User: Here are the target, the small subunit of 3-isopropylmalate dehydratase, and a 76-residue minibinder.

Target: MIRGRAIKYPDNVDTDVIIPARYLKHGSDPEILRGHAMEDLDPLFHQKVRERRIIVAGRNFGCGSSREQAVLALKYSGIELIIAQSFARIFFRNSINLGLPVMEVPEASIIEDNEYLEADLEKGRVYLPERGIELIGTKIPEFMMSILRAGGIVPYLRGMRGCRG

Starting binder: MSDFEERFENALNEVEEAIEEHGEEEIIQKFAELLMIFLDAYLQGLDGDTYDDGEARVEKILRRIQKAMRERKAAQ

Co-folded model of the target and the binder:
């Protein structure tokens, strides 16, 4: 069960607004990625993420280029879950492989900005306890949950446990 | 054979080849390719029989990868 408050974003949040290409020439340095996450979309992102750990977005979250650094920028910033109406396939794959939980929820628009929520990825459920609403999302298969719990595909294959689990 | 099934079988075979002949980096790359094909069915909501069979096969190959990694570590 992942719990936290929502940071809401619109449709078509692409990887270039998640982490601008100008910051990628130095690889995947955690301080650079964390420091510039969402810079071209939300100047208040790093302030918000101190209190809110769950992104809630519309359609096509993570569209654009296939850069893994977009996932890492959000992960290093302290995001614990991304809920979206739909995801670009490559972003979804990269999120699983890098150990950042993602959940497709067709009715994610019902979730309000800064609303407290509880997400059960295995059951495919999102609960909004302040309003008594339950939303249905796509269940995460057990093998994907195993990768996420390990903190990504590399630690999973090496038999390591993730620091977030 | 459907286009999905052919792509899935080919990607599975490439993971199996990587397990037998290559190191961790290549295995992870081939698994990432297999996962992309699985996610096409999963995120697009393809019919349940095709999807459930694919899920079970991905799970099985993932366990084989873990076993291979353990055996390589034990041989060092």
């Amino acid at each position: 069960m992942i719990r936290g408050r929502a940071i809401k974003y619109p449709d078509n949040v692409d990887t270039d607004v998640i982490i601008p290409a100008r910051y990628l020439k130095h690889g995947s340095d955690p301080e650079i990625l964390r420091g510039h996450a969402m810079e071209d979309l939300d100047p208040l992102f790093h302030q918000k993420v101190r209190e809110r750990r769950i992104i809630v977005a519309g359609r096509n979250f993570g569209c654009g280029s296939s850069r893994e650094q977009a996932v890492l920028a959000l992960k290093y910033s302290g995001i614990e879950l991304i809920i979206a109406q739909s995801f670009a396939r490559i972003f979804f794959r990269n999120s699983i492989n890098l150990g950042l939980p993602v959940m497709e929820v067709p009715e994610a628009s019902i979730i309000e900005d800064n609303e407290y929520l509880e997400a059960d990825l295995e059951k495919g459920r999102v609960y909004l306890p302040e309003r008594g609403i339950e939303l249905i999302g796509t269940k995460i298969p057990e093998f994907m949950m195993s990768i996420l719990r390990a903190g990504g595909i590399v630690p999973y294959l090496r038999g390591m446990r993730g620091c977030r689990g | 054979m459907s286009d999905f099934e052919e792509r899935f079988e080919n990607a599975l075979n490439e993971v199996e080849e990587a397990i037998e002949e290559h190191g961790e980096e290549e295995i992870i790359q081939k698994f990432a390719e297999l996962l992309m094909i699985f996610l096409d069915a999963y995120l697009q909501g393809l019919d349940g029989d095709t999807y459930d069979d694919g899920e079970a096969r991905v799970e099985k190959i993932l366990r084989r990868i873990q076993k291979a990694m353990r055996e390589r570590k034990a041989a060092q």

Where do they meet?

Model: The binder's second and third helices cover a mostly helical site, where target Phe92, Phe143, Met144, Tyr156 and Leu157 offer hydrophobic surface beside Arg89, Arg93 and Arg158. All structures and binding outcomes here are computed, and none has been measured. Each step alters the best design so far and is compared with it.

User: Predict the effect of L62P on complex formation.

Model: Complex formation is predicted to be disfavoured. Leu62, in the binder's third helix, packs against target Phe143, Ile147 and Tyr156. Proline keeps Tyr156 and reaches Leu157 but loses the other two, and probably strains the helix.

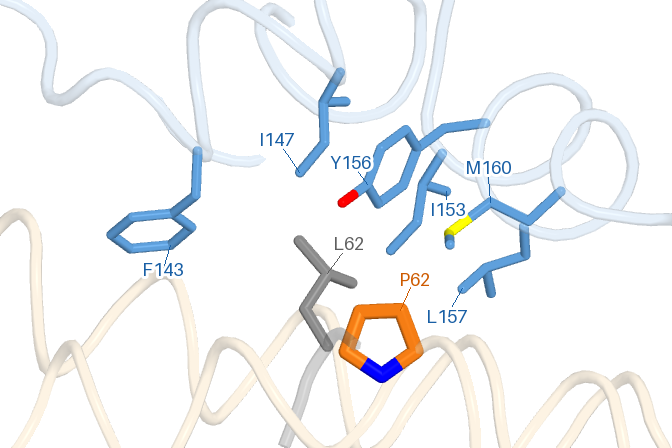
L62P near target Phe143, Ile147, Tyr156 and Leu157, with the old side chain gray, the new one orange and target residues blue. Each close-up shows one of several predicted models, with close polar atoms joined by dashes; the text follows the consensus of the predictions, so the two can differ.

User: What would you expect from E24Q, F31L and M36E?

Model: Expect much weaker binding, with no reliable pose. These second-helix changes remove Glu24's salt bridge to target Arg158, shrink Phe31 against target Ile147 and Ile153, and put a charge where Met36 touches target Arg89, Ile90 and Arg93. Any could be responsible.

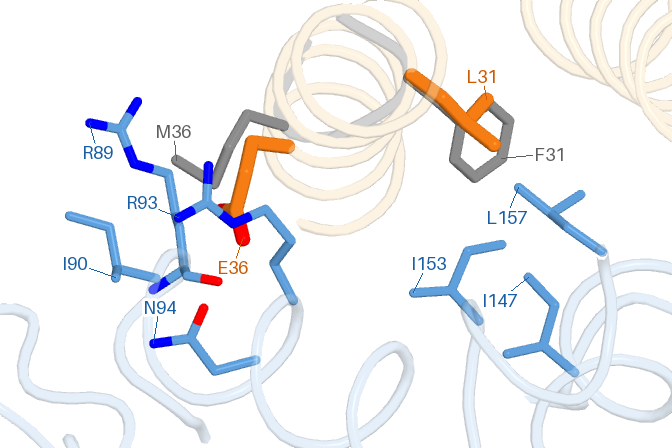
M36E and F31L, laid onto the earlier pose, near target Arg89, Ile90, Arg93, Ile147 and Ile153.

User: Does L39D improve complementarity?

Model: No, predicted binding worsens sharply, and the placement becomes uncertain. Binder Leu39 lies against target Phe92, Arg93 and Met144. Despite the nearby arginine, burying a short, charged side chain here probably costs too much.

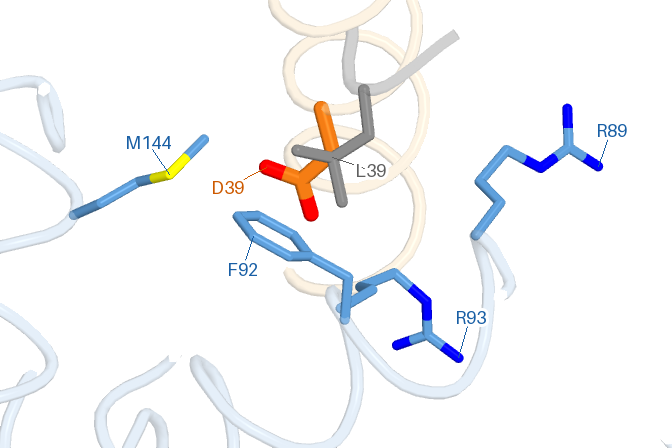
L39D beside target Arg89, Phe92, Arg93 and Met144.

User: Which way does affinity move with V58T?

Model: Downward, in the prediction. Binder Val58 rests on target Phe143, whereas threonine holds no steady contact and the pose shifts. The two are similar in size, so a hydroxyl likely suits the aromatic ring less than a methyl does.

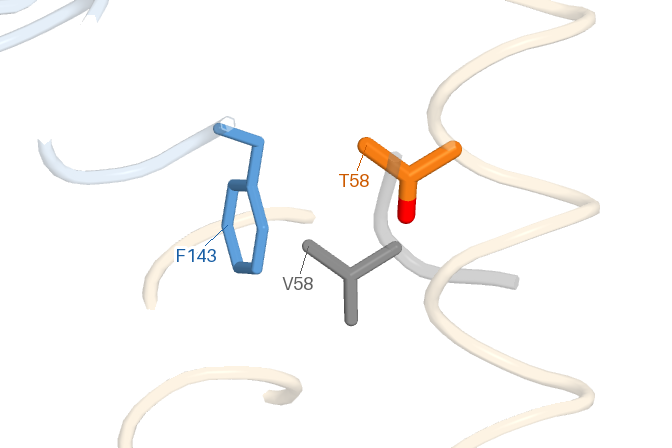
V58T beside target Phe143.

User: Predict the outcome of E24I with L43I.

Model: Complex formation is predicted to be strongly disfavoured, and no dependable pose emerges. Binder position 24 can no longer pair its charge with target Arg158, while Leu43, which touches target Phe92, becomes branched near the backbone. The two effects cannot be separated.

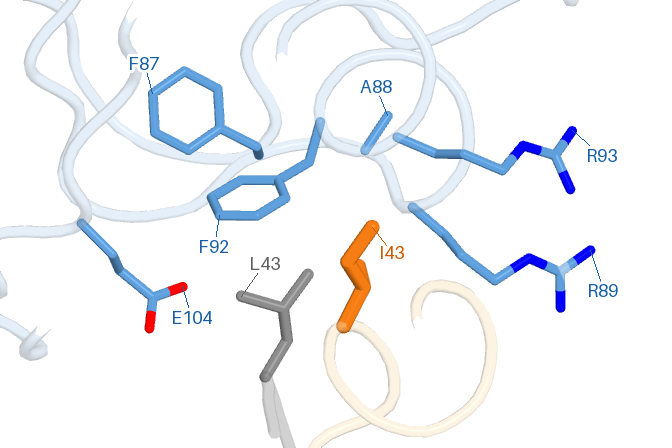
L43I near target Arg89, Phe92 and Arg93.

User: What would you expect from E24F and F38M?

Model: Probably far weaker binding, without a trustworthy pose. The binder again gives up its salt bridge to target Arg158, and a flexible chain replaces the Phe38 ring that covers target Pro141, Phe143 and Met144. Either loss could matter.

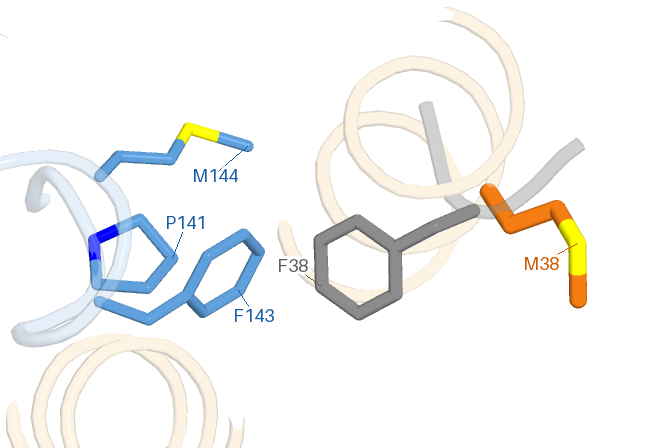
F38M, laid onto the earlier pose, beside target Pro141, Phe143 and Met144.

User: Do D40N and Q66E improve the fit?

Model: No, modelled binding is much worse and the pose is unresolved. Binder Asp40 forms a salt bridge with target Arg89, which neutral asparagine cannot. Binder Gln66 hydrogen-bonds to the backbone of target Tyr156, and glutamate lacks its amide donor. Both are plausible causes.

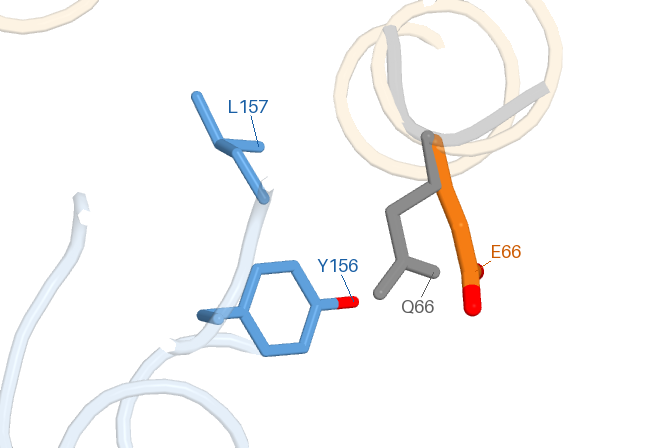
Q66E, laid onto the earlier pose, beside target Tyr156 and Leu157.

User: Where does affinity go with L35D and Q66V?

Model: Steeply downward, by prediction, with no convincing pose. Aspartate brings charge to where binder Leu35 packs against target Arg93 and Phe143, and valine cannot make Gln66's hydrogen bond to the target. Their shares of the loss are unknown.

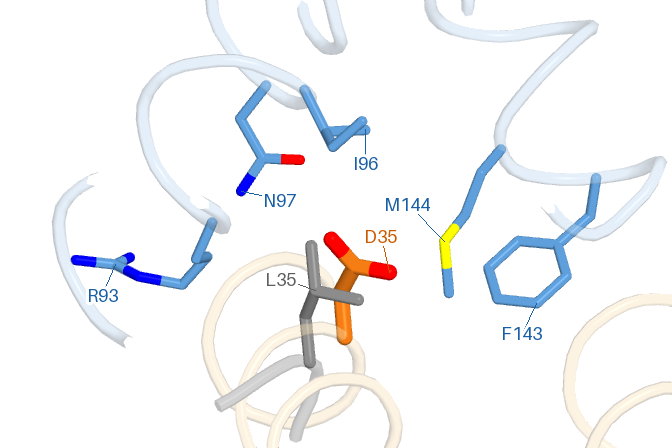
L35D among target Arg93, Ile96, Asn97, Phe143 and Met144.

User: Predict the effect of L39K, D40N and V58L.

Model: Complex formation is predicted to be heavily disfavoured, with no settled placement. Lysine puts positive charge beside target Arg93, asparagine gives up the salt bridge to target Arg89, and leucine adds bulk against target Phe143. The result fits a dislike of charge at binder position 39 but does not isolate it.

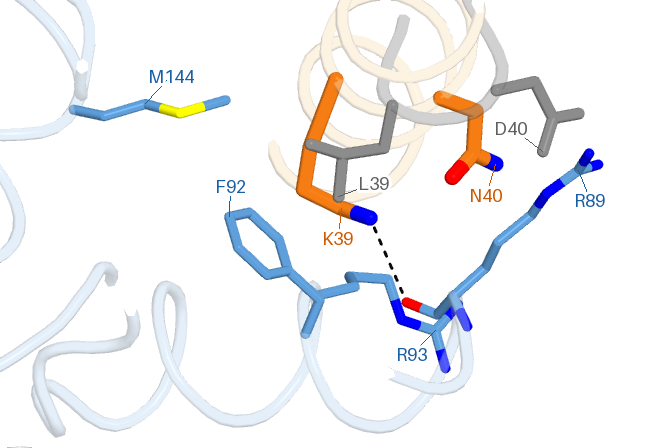
L39K and D40N near target Arg89, Phe92, Arg93 and Met144.

User: What would you expect from Q66M alone?

Model: Expect weaker binding, most likely. Binder Gln66 both packs against target Tyr156 and hydrogen-bonds to its backbone, while methionine makes no lasting contact. Their lengths are similar, which suggests that the amide matters.

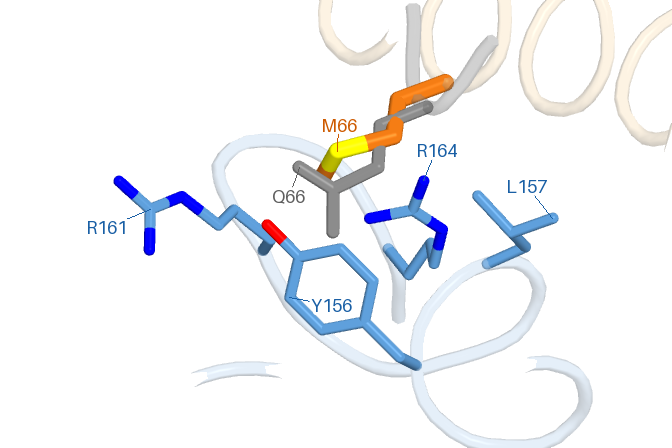
Q66M near target Tyr156, Leu157, Arg161 and Arg164.

User: Do A32Y, Y42I and Q66W improve complementarity?

Model: No, predicted binding is far worse, and no pose is credible. Large rings replace binder Ala32, close against target Arg93, and Gln66, against target Tyr156, so crowding is possible. Isoleucine also cannot reproduce binder Tyr42's hydrogen bond to the backbone of target Lys139.

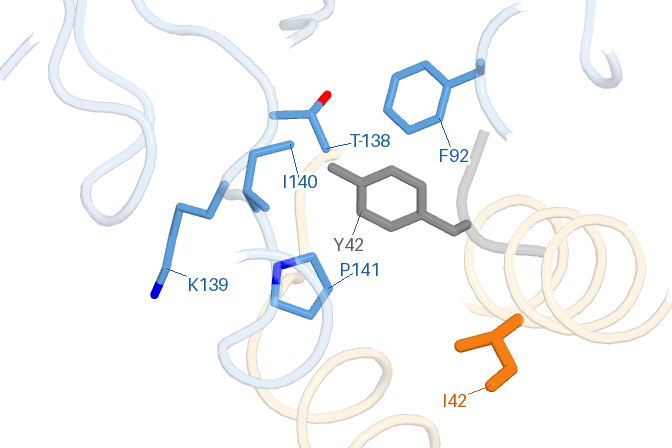
Y42I, laid onto the earlier pose, near target Phe92, Thr138, Lys139 and Pro141.

User: Which way does affinity move with Y42T?

Model: The prediction is downward. Besides that hydrogen bond, binder Tyr42 packs against target Phe92, Thr138 and Pro141. Threonine only grazes Pro141, so its hydroxyl apparently cannot make up for the lost ring and reach.

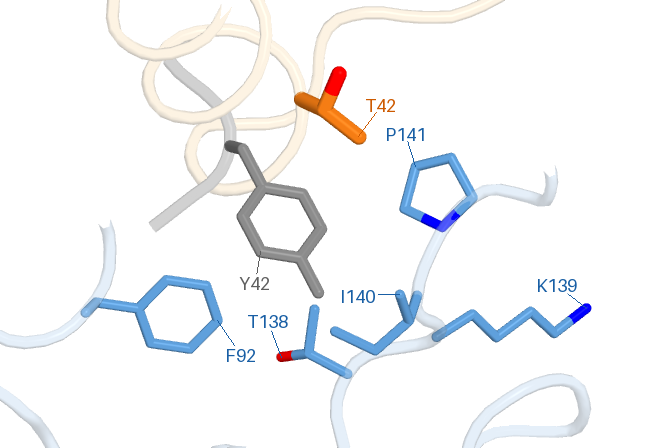
Y42T near target Phe92, Thr138, Lys139 and Pro141.

User: Predict the outcome of L35F with L43T.

Model: Complex formation is predicted to be favoured, making this the best design so far. Binder Phe35 keeps leucine's contacts with target Arg93 and Phe143 and adds Ile96, Asn97 and Met144. Binder Thr43 leaves target Phe92 and just brushes Arg89, while the backbone of binder Ala32 gains a hydrogen bond to target Arg93. The ring may fill spare room, but neither change is tried alone. Both carry forward.

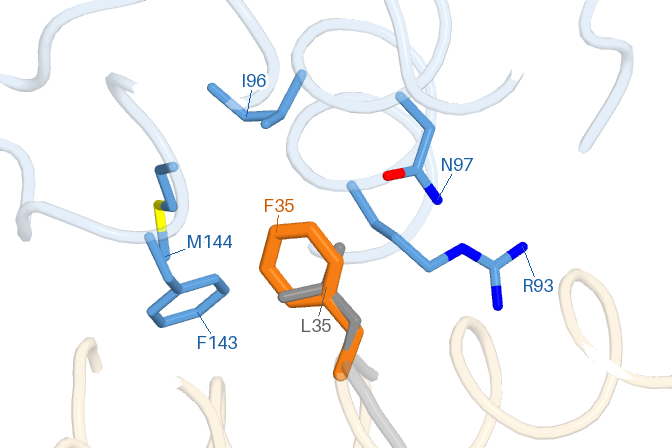
L35F among target Arg93, Ile96, Asn97, Phe143 and Met144.

User: What would you expect from M69I and K73R?

Model: Probably weaker binding. In the binder's third helix, Ile69 keeps methionine's contact with target Leu157 and adds Arg158. Lys73 hardly reaches that arginine, whereas Arg73 packs against it and hydrogen-bonds to its backbone. This brings like charges together, and binder Ala32 loses its hydrogen bond, which may outweigh the gains.

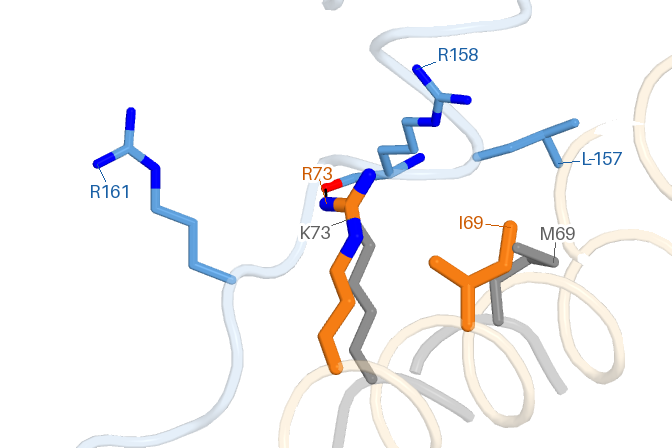
K73R and M69I near target Leu157, Arg158 and Arg161.

User: Do M36L, L39I and M69I improve the fit?

Model: Yes, predicted binding improves, and all three join the best design so far. Each keeps its target partners: Arg89, Ile90 and Arg93 for Leu36; Arg89, Phe92 and Arg93 for Ile39; and Leu157 for Ile69. Branched side chains may fit more snugly, but the contacts do not explain the gain. M69I appears in both this step and the previous one, so its own effect is unclear.

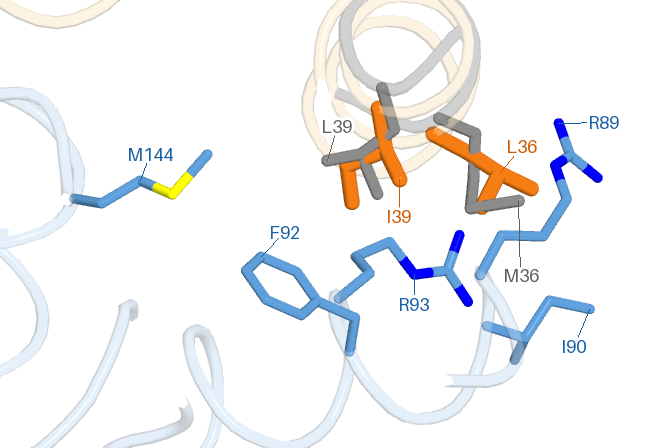
L39I and M36L beside target Arg89, Ile90, Phe92, Arg93 and Met144.

User: Where does affinity go with E59S?

Model: Upward, as modelled, so Ser59 enters the best design so far. Binder Glu59 packs against target Phe143, which serine scarcely touches. Contacts alone do not account for this, though removing a negative charge near that ring and target Glu142 may help.

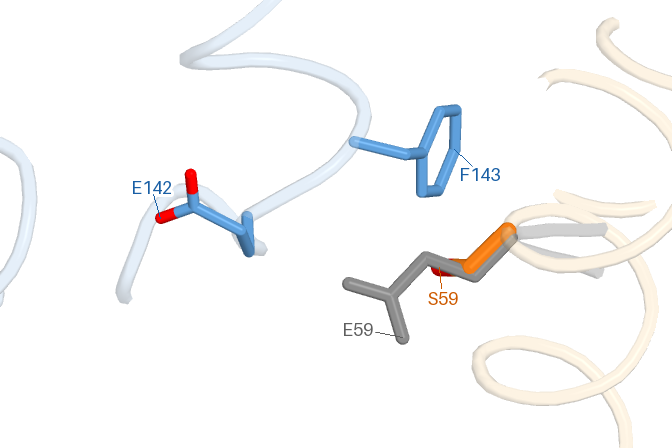
E59S beside target Glu142 and Phe143.

User: Predict the effect of L62S with Q66I.

Model: Complex formation is predicted to be strongly disfavoured. Binder Ser62 gains a hydrogen bond to target Tyr156 but loses leucine's contact with Ile147. Binder Ile66 still touches target Tyr156 and Leu157, without glutamine's backbone hydrogen bond. The new bond apparently cannot offset these losses, and binder Ala32 also lets go of target Arg93.

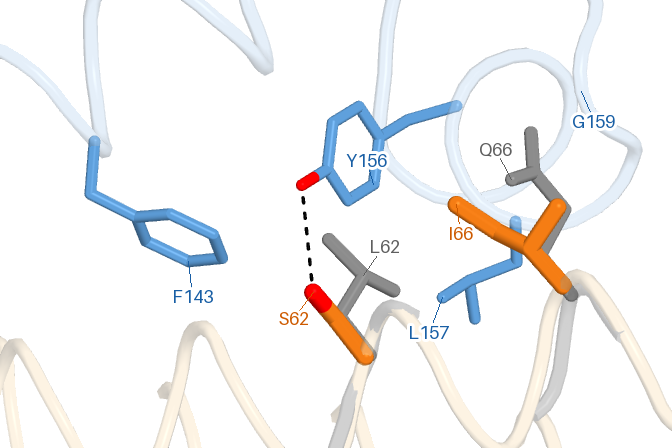
L62S and Q66I, with the old binder laid onto the new pose, near target Phe143, Tyr156 and Leu157.

User: What would you expect from F38R and R63F?

Model: Expect far weaker binding, with no reliable placement. Arginine puts a charge where binder Phe38 packs against target Phe143 and Met144, while binder Arg63 only skims target Tyr156. That makes F38R the likelier cause, though it is not isolated.

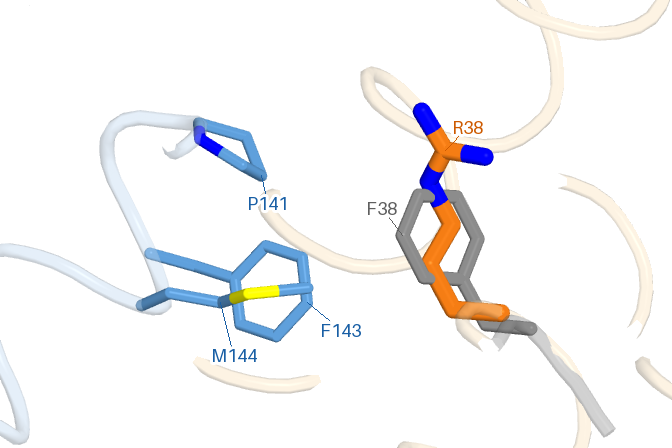
F38R, laid onto the earlier pose, beside target Pro141, Phe143 and Met144.

User: Which design is best overall?

Model: The one carrying L35F, M36L, L39I, L43T, E59S and M69I. It is predicted to bind far better than the start, with a confidently modelled interface.

Final binder: MSDFEERFENALNEVEEAIEEHGEEEIIQKFAELFLIFIDAYTQGLDGDTYDDGEARVSKILRRIQKAIRERKAAQ

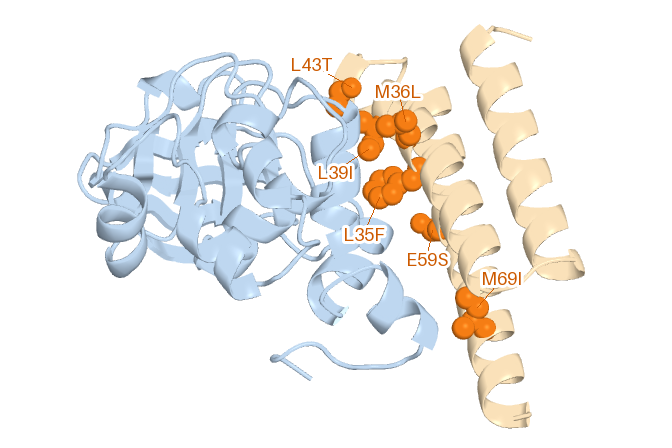
The whole final complex, with the target pale blue, the binder pale orange and side chains that differ from the start as orange spheres.

User: What does this target want from a binder?

Model: The predictions favour a hydrophobic core with a few well-placed polar groups. On the binder's second helix, that means phenylalanines at 35 and 38 against target Phe143 and Met144, and branched hydrophobic residues at 36 and 39 against the stretch from target Arg89 to Arg93. On the third, it means Val58 and Leu62 on target Phe143, Ile69 on target Leu157, and serine over glutamate at 59.

They also favour binder Tyr42 and Gln66, which hydrogen-bond to the target backbone at Lys139 and Tyr156. Binder Glu24 and Asp40 pair with target Arg158 and Arg89 and seem worth keeping, although they, like positions 35, 36, 38 and 69, are only changed in combination.

The predictions argue against charge at binder position 39, threonine at 42 or 58, proline at 62 and replacing Gln66. More tentatively, avoid charge at 35, 36 or 38, and an arginine close to target Arg158.